Side-chain swaps in a minibinder against a LuxR-family regulator

The starting design is a 71-residue helical minibinder that lays its third helix against a two-component transcriptional regulator of the LuxR family from Rhodocyclales, possibly represented here by only one domain.

Target sequence: MDNDERLRDERLCVFLIDDDASVRDSLSLLLGIRGYATRVFDSADAFLHAAGEGGDAWAGCVLTDIRMPGLSGLDLQRVAAENGMPLPFVVMSAHGDAAAARQAFRQAAIDFLEKPFDDADLFAAIEQAFGRERQRLAAVRREHTVSGRLAALTEREREVCDLMVQGLSNHEIAARLGISHRTAQVHRGRVMQKMDAGSLAALIAACREG

Starting design: MSRQLRRAETMSEWQYRRASARARRLYRRFQRMNADDDDDDDDDEEREEVREELYRLARLRLLYGWARQAR

Predicted structure:
């Protein structure tokens, strides 16, 4: 299965964290009726533990209550950011909690849902988070492709590629490497072909993302 | 919205348990309806009716849970 088909399959999951069993079960039901894949956790610590065991492959969004025993949902968001976890966060808070709203906004949560919220608001927040997640996954796939192309360059081709990215002309590259102008042109062609670059600008852009 | 929450606050534990039991039964029915791959068009209308009732039950249960948290 190629990477494009995996992304189109969109196995995005809602990671639901709420310590209240009745609320957690009710939200899980609501999400399931809508067709969302859902994984549930009764604490931030349970989520972090599971993420440490296999979360590298996780895709989707986190939907977390703020007030929980142990780590709060805002503590969880901060710890996830510090650990470099890429999943977008949607946080749920009690009515009138202005301090939590300011903190969630400051921490760049995708959305902040004040209870009681409508189903439409919940689904809109999730779809916004999924949109961001799809963009992230596409960027990761592009970076992986560039790294593979760079690894396919010979040592000499990599030297030529680096000088091309620095803006050196064919003549300058030839002089720097002590090779003929014709040999430098052959290497430039091979670099462009192996990097699948249609222009020098495309080559430079690809190498900056990598 | 505060009116919906206030209504949920007056719901008894027995009413909540009945709503939850009904939701579980209806969700199993909904899942069976979605698993059948040769359904006719008449089942689509019934499926939508079941889905709408499940949304209503899920929201009522959710409001009940939030009301209890606020106490």

All structures and outcomes here come from computational prediction, and none has been confirmed by experiment.

The site combines a target helix, running through V23, S26, L27, L29, L30 and I33, with a target loop from K115 to D118. At one end, the binder's R51, L54 and Y55 gather around target I33, joined by Y27 from helix 2. In the middle, binder A58, R61 and L62 lie along the target helix, while R59 forms salt bridges with target D118 and D119. At the other end, binder W66 sits between target V23 and the loop, and Q69 hydrogen-bonds to target D20 and K115.

Each variant is built on, and compared with, the best design so far, called the parent sequence. Swaps always refer to binder residues.

1. A58F/R61S ranks worse than the starting design. In helix 3, the small A58 lies against target L29 and L30; phenylalanine keeps L29 but reaches I33 instead of L30. Serine at 61 only grazes target S26, which the arginine packed against. The ring may be too large for its place, or the serine may leave too much surface uncovered. Neither swap is kept.

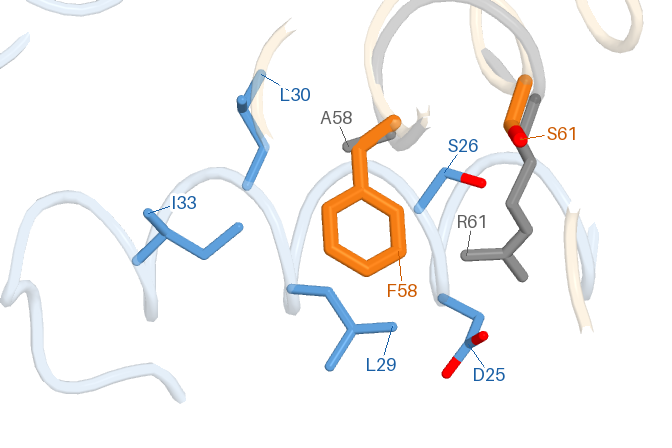
A58F/R61S near target S26, L29, L30 and I33, with old side chains in gray, new ones in orange and target residues in blue. Dashes in these pictures mark polar contacts in a single prediction; the text counts only contacts that most of the models share.

2. M1P/E52Q is predicted to be neutral. The terminal M1 only brushes the target loop at P116 to D118, and proline gives up that touch. Position 52, in helix 3, has no lasting contact as either glutamate or glutamine. Binder R51 gains a hydrogen bond to the backbone of target I33, but with no net benefit the parent sequence stays.

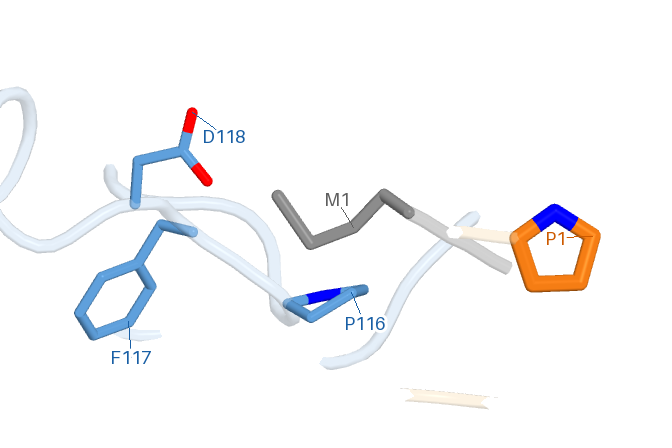
M1P beside target P116, F117 and D118.

3. With Y55F/L62Y, computed binding goes down sharply. In the parent sequence, Y55 rests on target L30, I33 and F123, and L62 on target V23, S26 and L27. The variant yields no reliable model of the complex, so its contacts cannot be read. Crowding by a tyrosine at 62 is plausible, though the loss of the hydroxyl at 55 cannot be excluded. Both swaps are dropped.

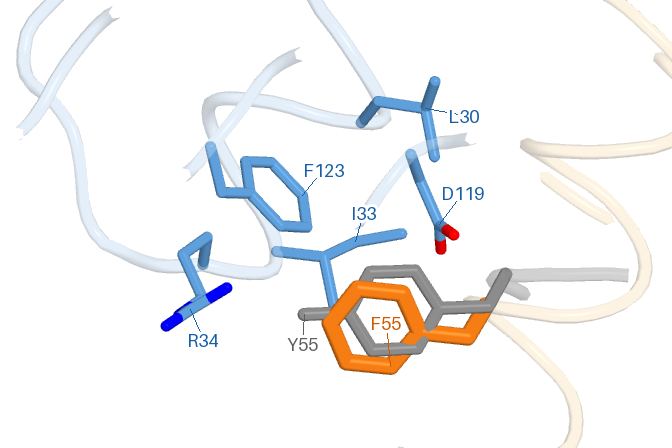
Y55F with target L30, I33, D119 and F123.

4. Y27Q/R59K/L62M is inferior by the score. Glutamine at 27 holds target L29 but loses I33. Lysine at 59 keeps the salt bridge to target D119, without arginine's bridge to D118 or its hydrogen bond to the F117 backbone. Methionine at 62 shifts toward target L30, keeping L27 and leaving V23 and S26. Each swap gives something up, so no single cause stands out, and the parent sequence is unchanged.

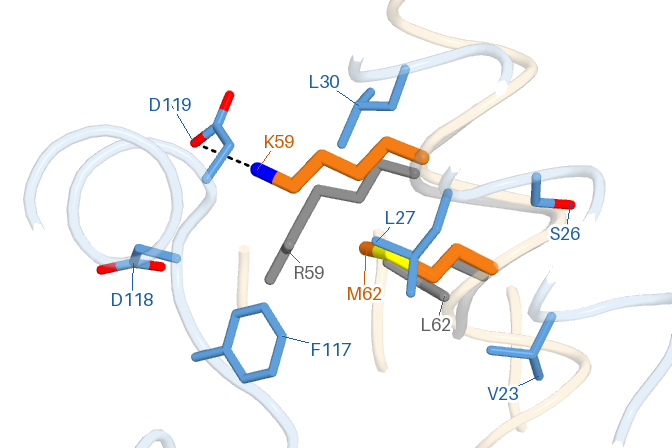
L62M and R59K among target V23, L27, L30, D118 and D119.

5. L54F/Y55W ranks far worse. Phenylalanine at 54 spreads from target I33 onto L29 and L30, and tryptophan at 55 adds target D119 to the tyrosine's partners. Yet binder A58 loses target L29, and Q69 loses its hydrogen bond to target D20. The two larger rings may shift helix 3 out of its seat, a reminder that more contact need not mean a better fit. The pair is discarded.

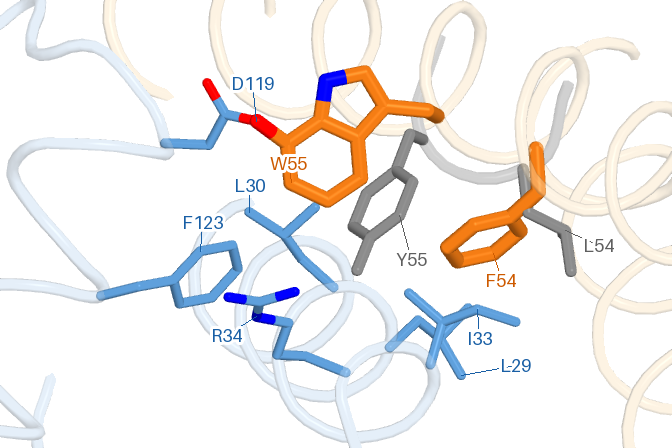
Y55W and L54F against target L29, L30, I33 and F123.

6. R61M/W66F is predicted to be beneficial. Methionine at 61 still lies on target S26, and phenylalanine at 66 keeps the tryptophan's partners, target V23, K115, P116 and F117. Elsewhere, binder Y16 and Y64 settle on target S22 and Y27 hydrogen-bonds to the backbone of target G32, although Q69 loses its bond to target D20. A smaller ring and an uncharged chain may let the binder sit more snugly, but their shares cannot be separated. This variant becomes the parent sequence.

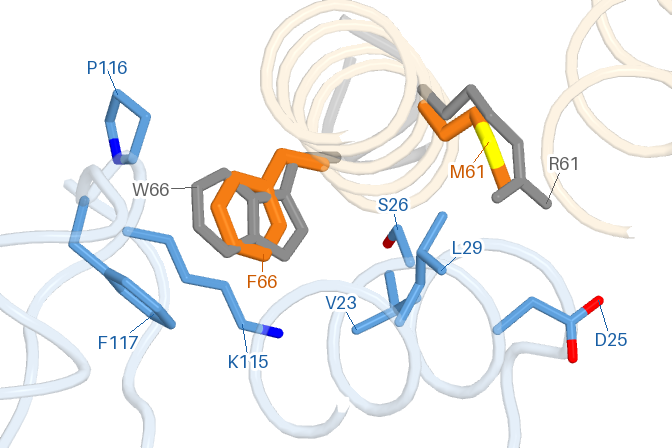
W66F and R61M near target V23, S26, K115, P116 and F117.

7. R59M/R71Q leaves computed binding about level. Methionine trades R59's salt bridge with target D119 for packing on target L30, D118 and D119, while the terminal position 71 stays clear of the target. Nonpolar packing at 59 can apparently stand in for the charge pair. The parent sequence remains variant 6.

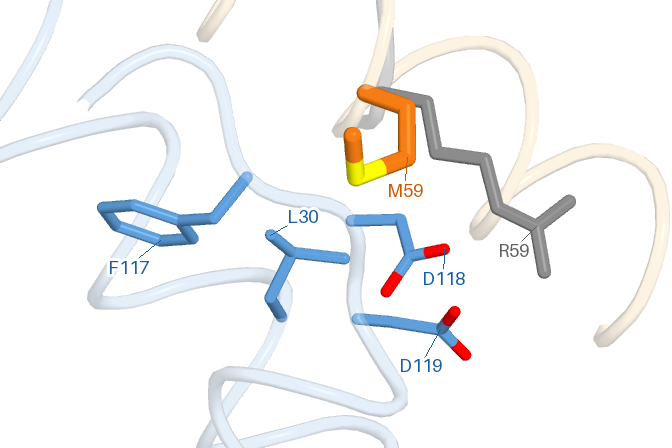
R59M next to target L30, D118 and D119.

8. M1H/A23W/Y55I proves strongly deleterious in the prediction. Isoleucine at 55 retains target I33 but no longer reaches L30 or F123, and histidine at 1 largely leaves the target loop. Tryptophan at 23, in helix 2, gains target L29 and I33, while binder Y27 loses target L29 and G32. The new ring may displace Y27, and the shorter chain at 55 may leave a gap. None of the three is carried forward.

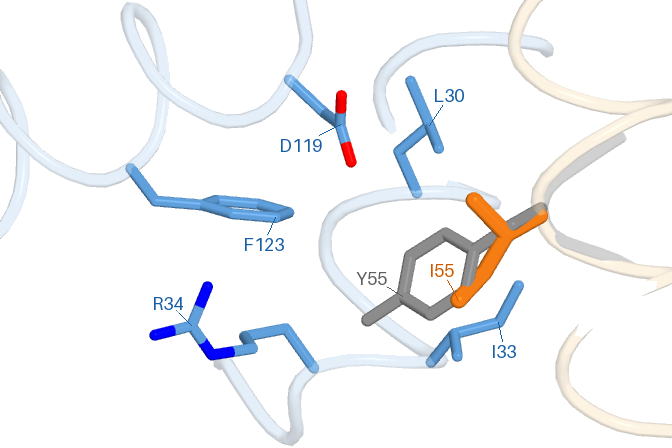
Y55I facing target L30, I33 and F123.

9. L54I/Y55R/R59L is superior by the score. Arginine at 55 gives up the tyrosine's hydrophobic contacts and takes over the salt bridge to target D119. Leucine at 59, the former source of that bridge, now packs on target L30, D118 and D119, and isoleucine at 54 adds target L29 to I33. Positions 55 and 59 seem to exchange jobs, so the acid stays paired and L30 stays covered, though no swap is tested alone. All three enter the new parent sequence.

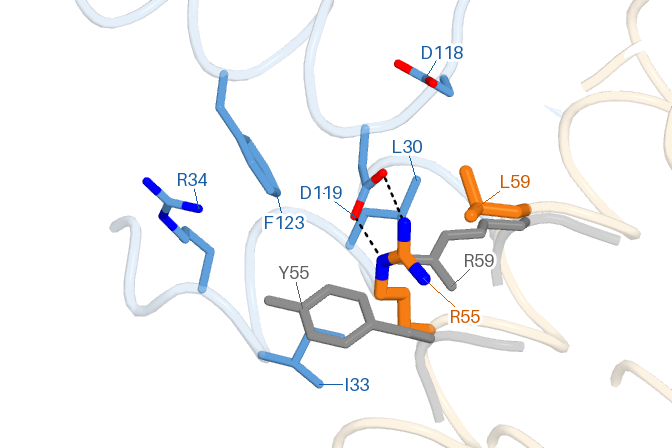
Y55R and R59L around target L30, D118 and D119.

10. R24A/I54T/G65A ranks about the same as its parent sequence. Alanine at 24 drops a marginal contact with target D25, and threonine at 54 keeps target I33 but not L29. The methyl added at 65, in helix 3, packs on target S22 and V23, which glycine only skimmed. New hydrogen bonds from binder Y16 and R68 to target S22 may offset the packing lost by binder L59 and L62. Variant 9 stays in place.

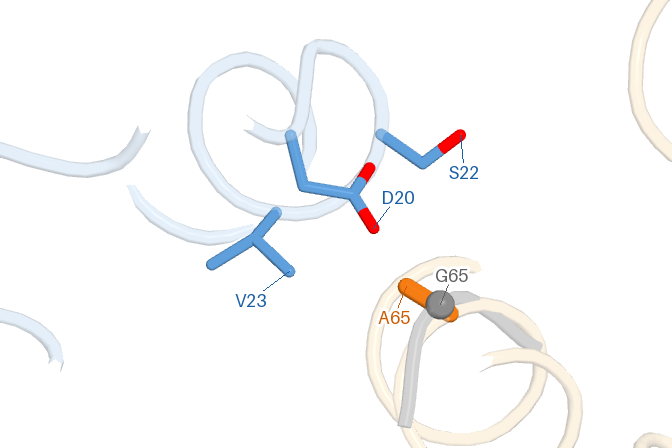
G65A beside target D20, S22 and V23.

11. Computed binding goes down with L5K/F30A/G65L. Position 5, in helix 1, only grazes target P116 before and after. Alanine at 30, in helix 2, abandons the phenylalanine's contact with target I33. Leucine at 65 reaches target S22 and V23, but binder Y16 comes off S22. Uncovering I33 or wedging a larger chain against S22 could each account for the decline, and the swaps are set aside.

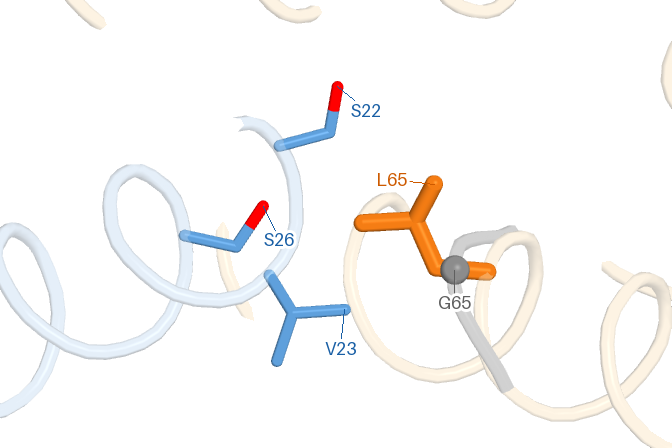
G65L against target S22, V23 and S26.

12. A58R/Q69I ranks much worse. It puts a long, charged chain where alanine meets target L29 and L30, and it removes the amide that hydrogen-bonds to target D20 and K115. Either change looks chemically unsuitable, but no trustworthy binding mode emerges to tell them apart. The parent sequence stands.

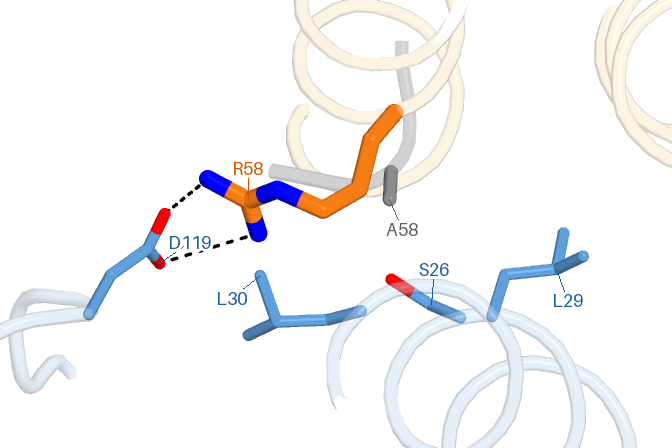
A58R near target S26, L29 and L30.

13. A58Q/F66V is far inferior by the score. Glutamine at 58 keeps target L29 and L30 and adds S26. Valine at 66 holds only target K115, losing V23, P116 and F117. It is probably too short to span helix and loop as the ring does, although the larger, polar residue at 58 may also contribute. Neither swap is retained.

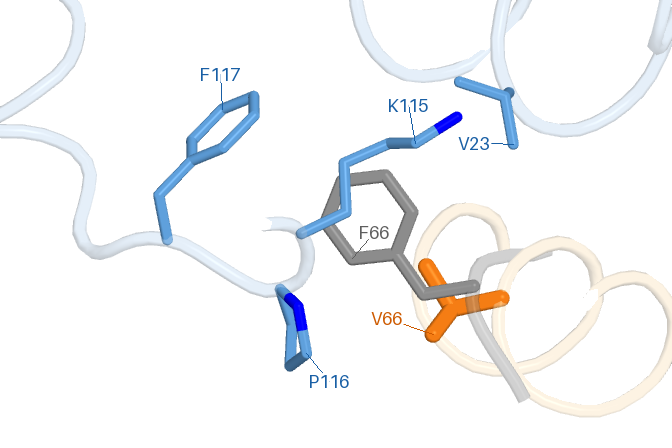
F66V between target V23 and K115, P116 and F117.

14. For Y16D/F30R, computed binding falls steeply. Both swaps put charges in place of helix 2 aromatics, and both end a contact: Y16 with target S22, and F30 with target I33. Binder Y27 also comes away from target G32 and I33. This suggests that helix 2 gives real support at the edges of the site, and the parent sequence keeps its rings.

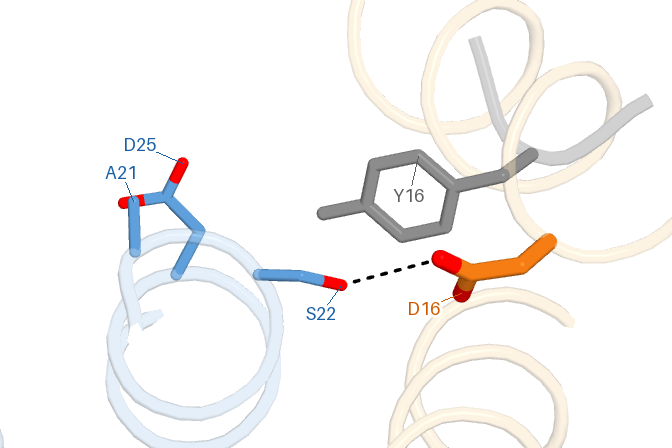
Y16D near target A21, S22 and D25.

15. A58V/F66V is predicted to be highly deleterious. Valine at 58 adds target S26 to L29 and L30, while valine at 66 again retains only target K115. Binder L59 also loses target L30 and D118. Seeing the same pattern as in variant 13 strengthens the case for a ring at 66, though both variants also enlarge position 58. This pair is dropped too.

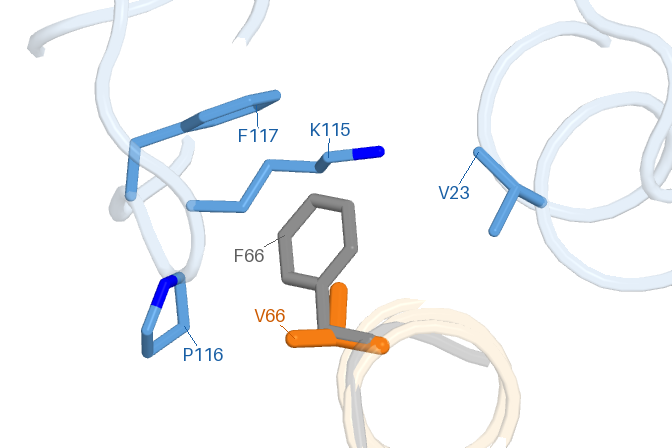
F66V with target V23, K115, P116 and F117.

16. R24Y/I54V/A58V ranks worse. Tyrosine at 24 picks up target L29, which valine at 54 lets go. Valine at 58 again adds target S26, while binder M61 loses target L29 and L62 loses target F117. With F66 intact the decline is milder than in variant 15, which fits a cost from bulk at 58 and a further cost from losing the ring. The other swaps keep that reading tentative, and the parent sequence is unchanged.

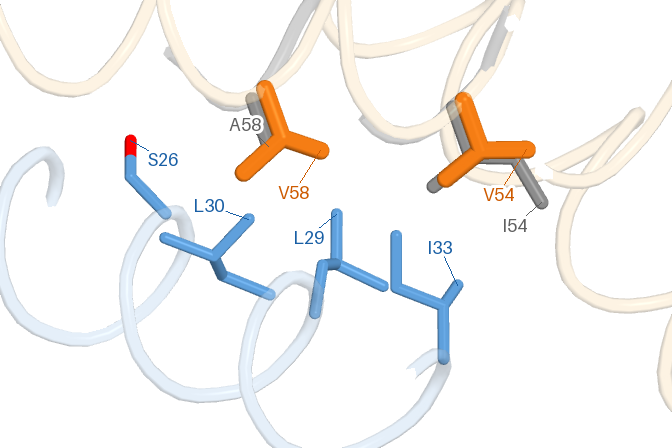
A58V and I54V along target S26, L29, L30 and I33.

The best design overall is variant 9, which carries L54I/Y55R/R59L/R61M/W66F relative to the start. It ranks far better than the starting design, and its interface is predicted with confidence.

Final design: MSRQLRRAETMSEWQYRRASARARRLYRRFQRMNADDDDDDDDDEEREEVREEIRRLALLMLLYGFARQAR

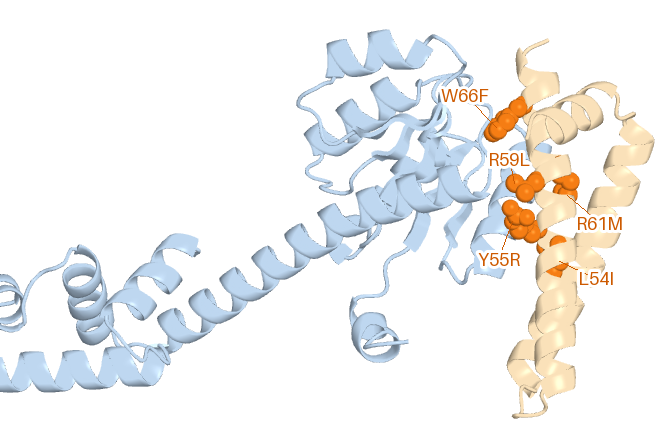
The final complex, with the target in pale blue, the binder in pale orange and the side chains that differ from the start as orange spheres.

The predictions favor a close-fitting, largely nonpolar face on binder helix 3: I54 over target L29 and I33, a small A58 against L29 and L30, M61 over S26, L62 on V23 and L27, and F66 spanning V23 and the target loop. They favor a salt bridge to target D119, with binder R55 supplying it while L59 covers target L30. At the edges, the preferred design keeps binder Q69 hydrogen-bonded to target D20 and K115, and the helix 2 aromatics Y16, Y27 and F30 on the target helix. Since swaps came in groups, the cautions are inferences: avoid enlarging binder position 58, shrinking 66 to valine, replacing L62, placing bulky rings at 54 and 55 together, or stripping the aromatics from helix 2.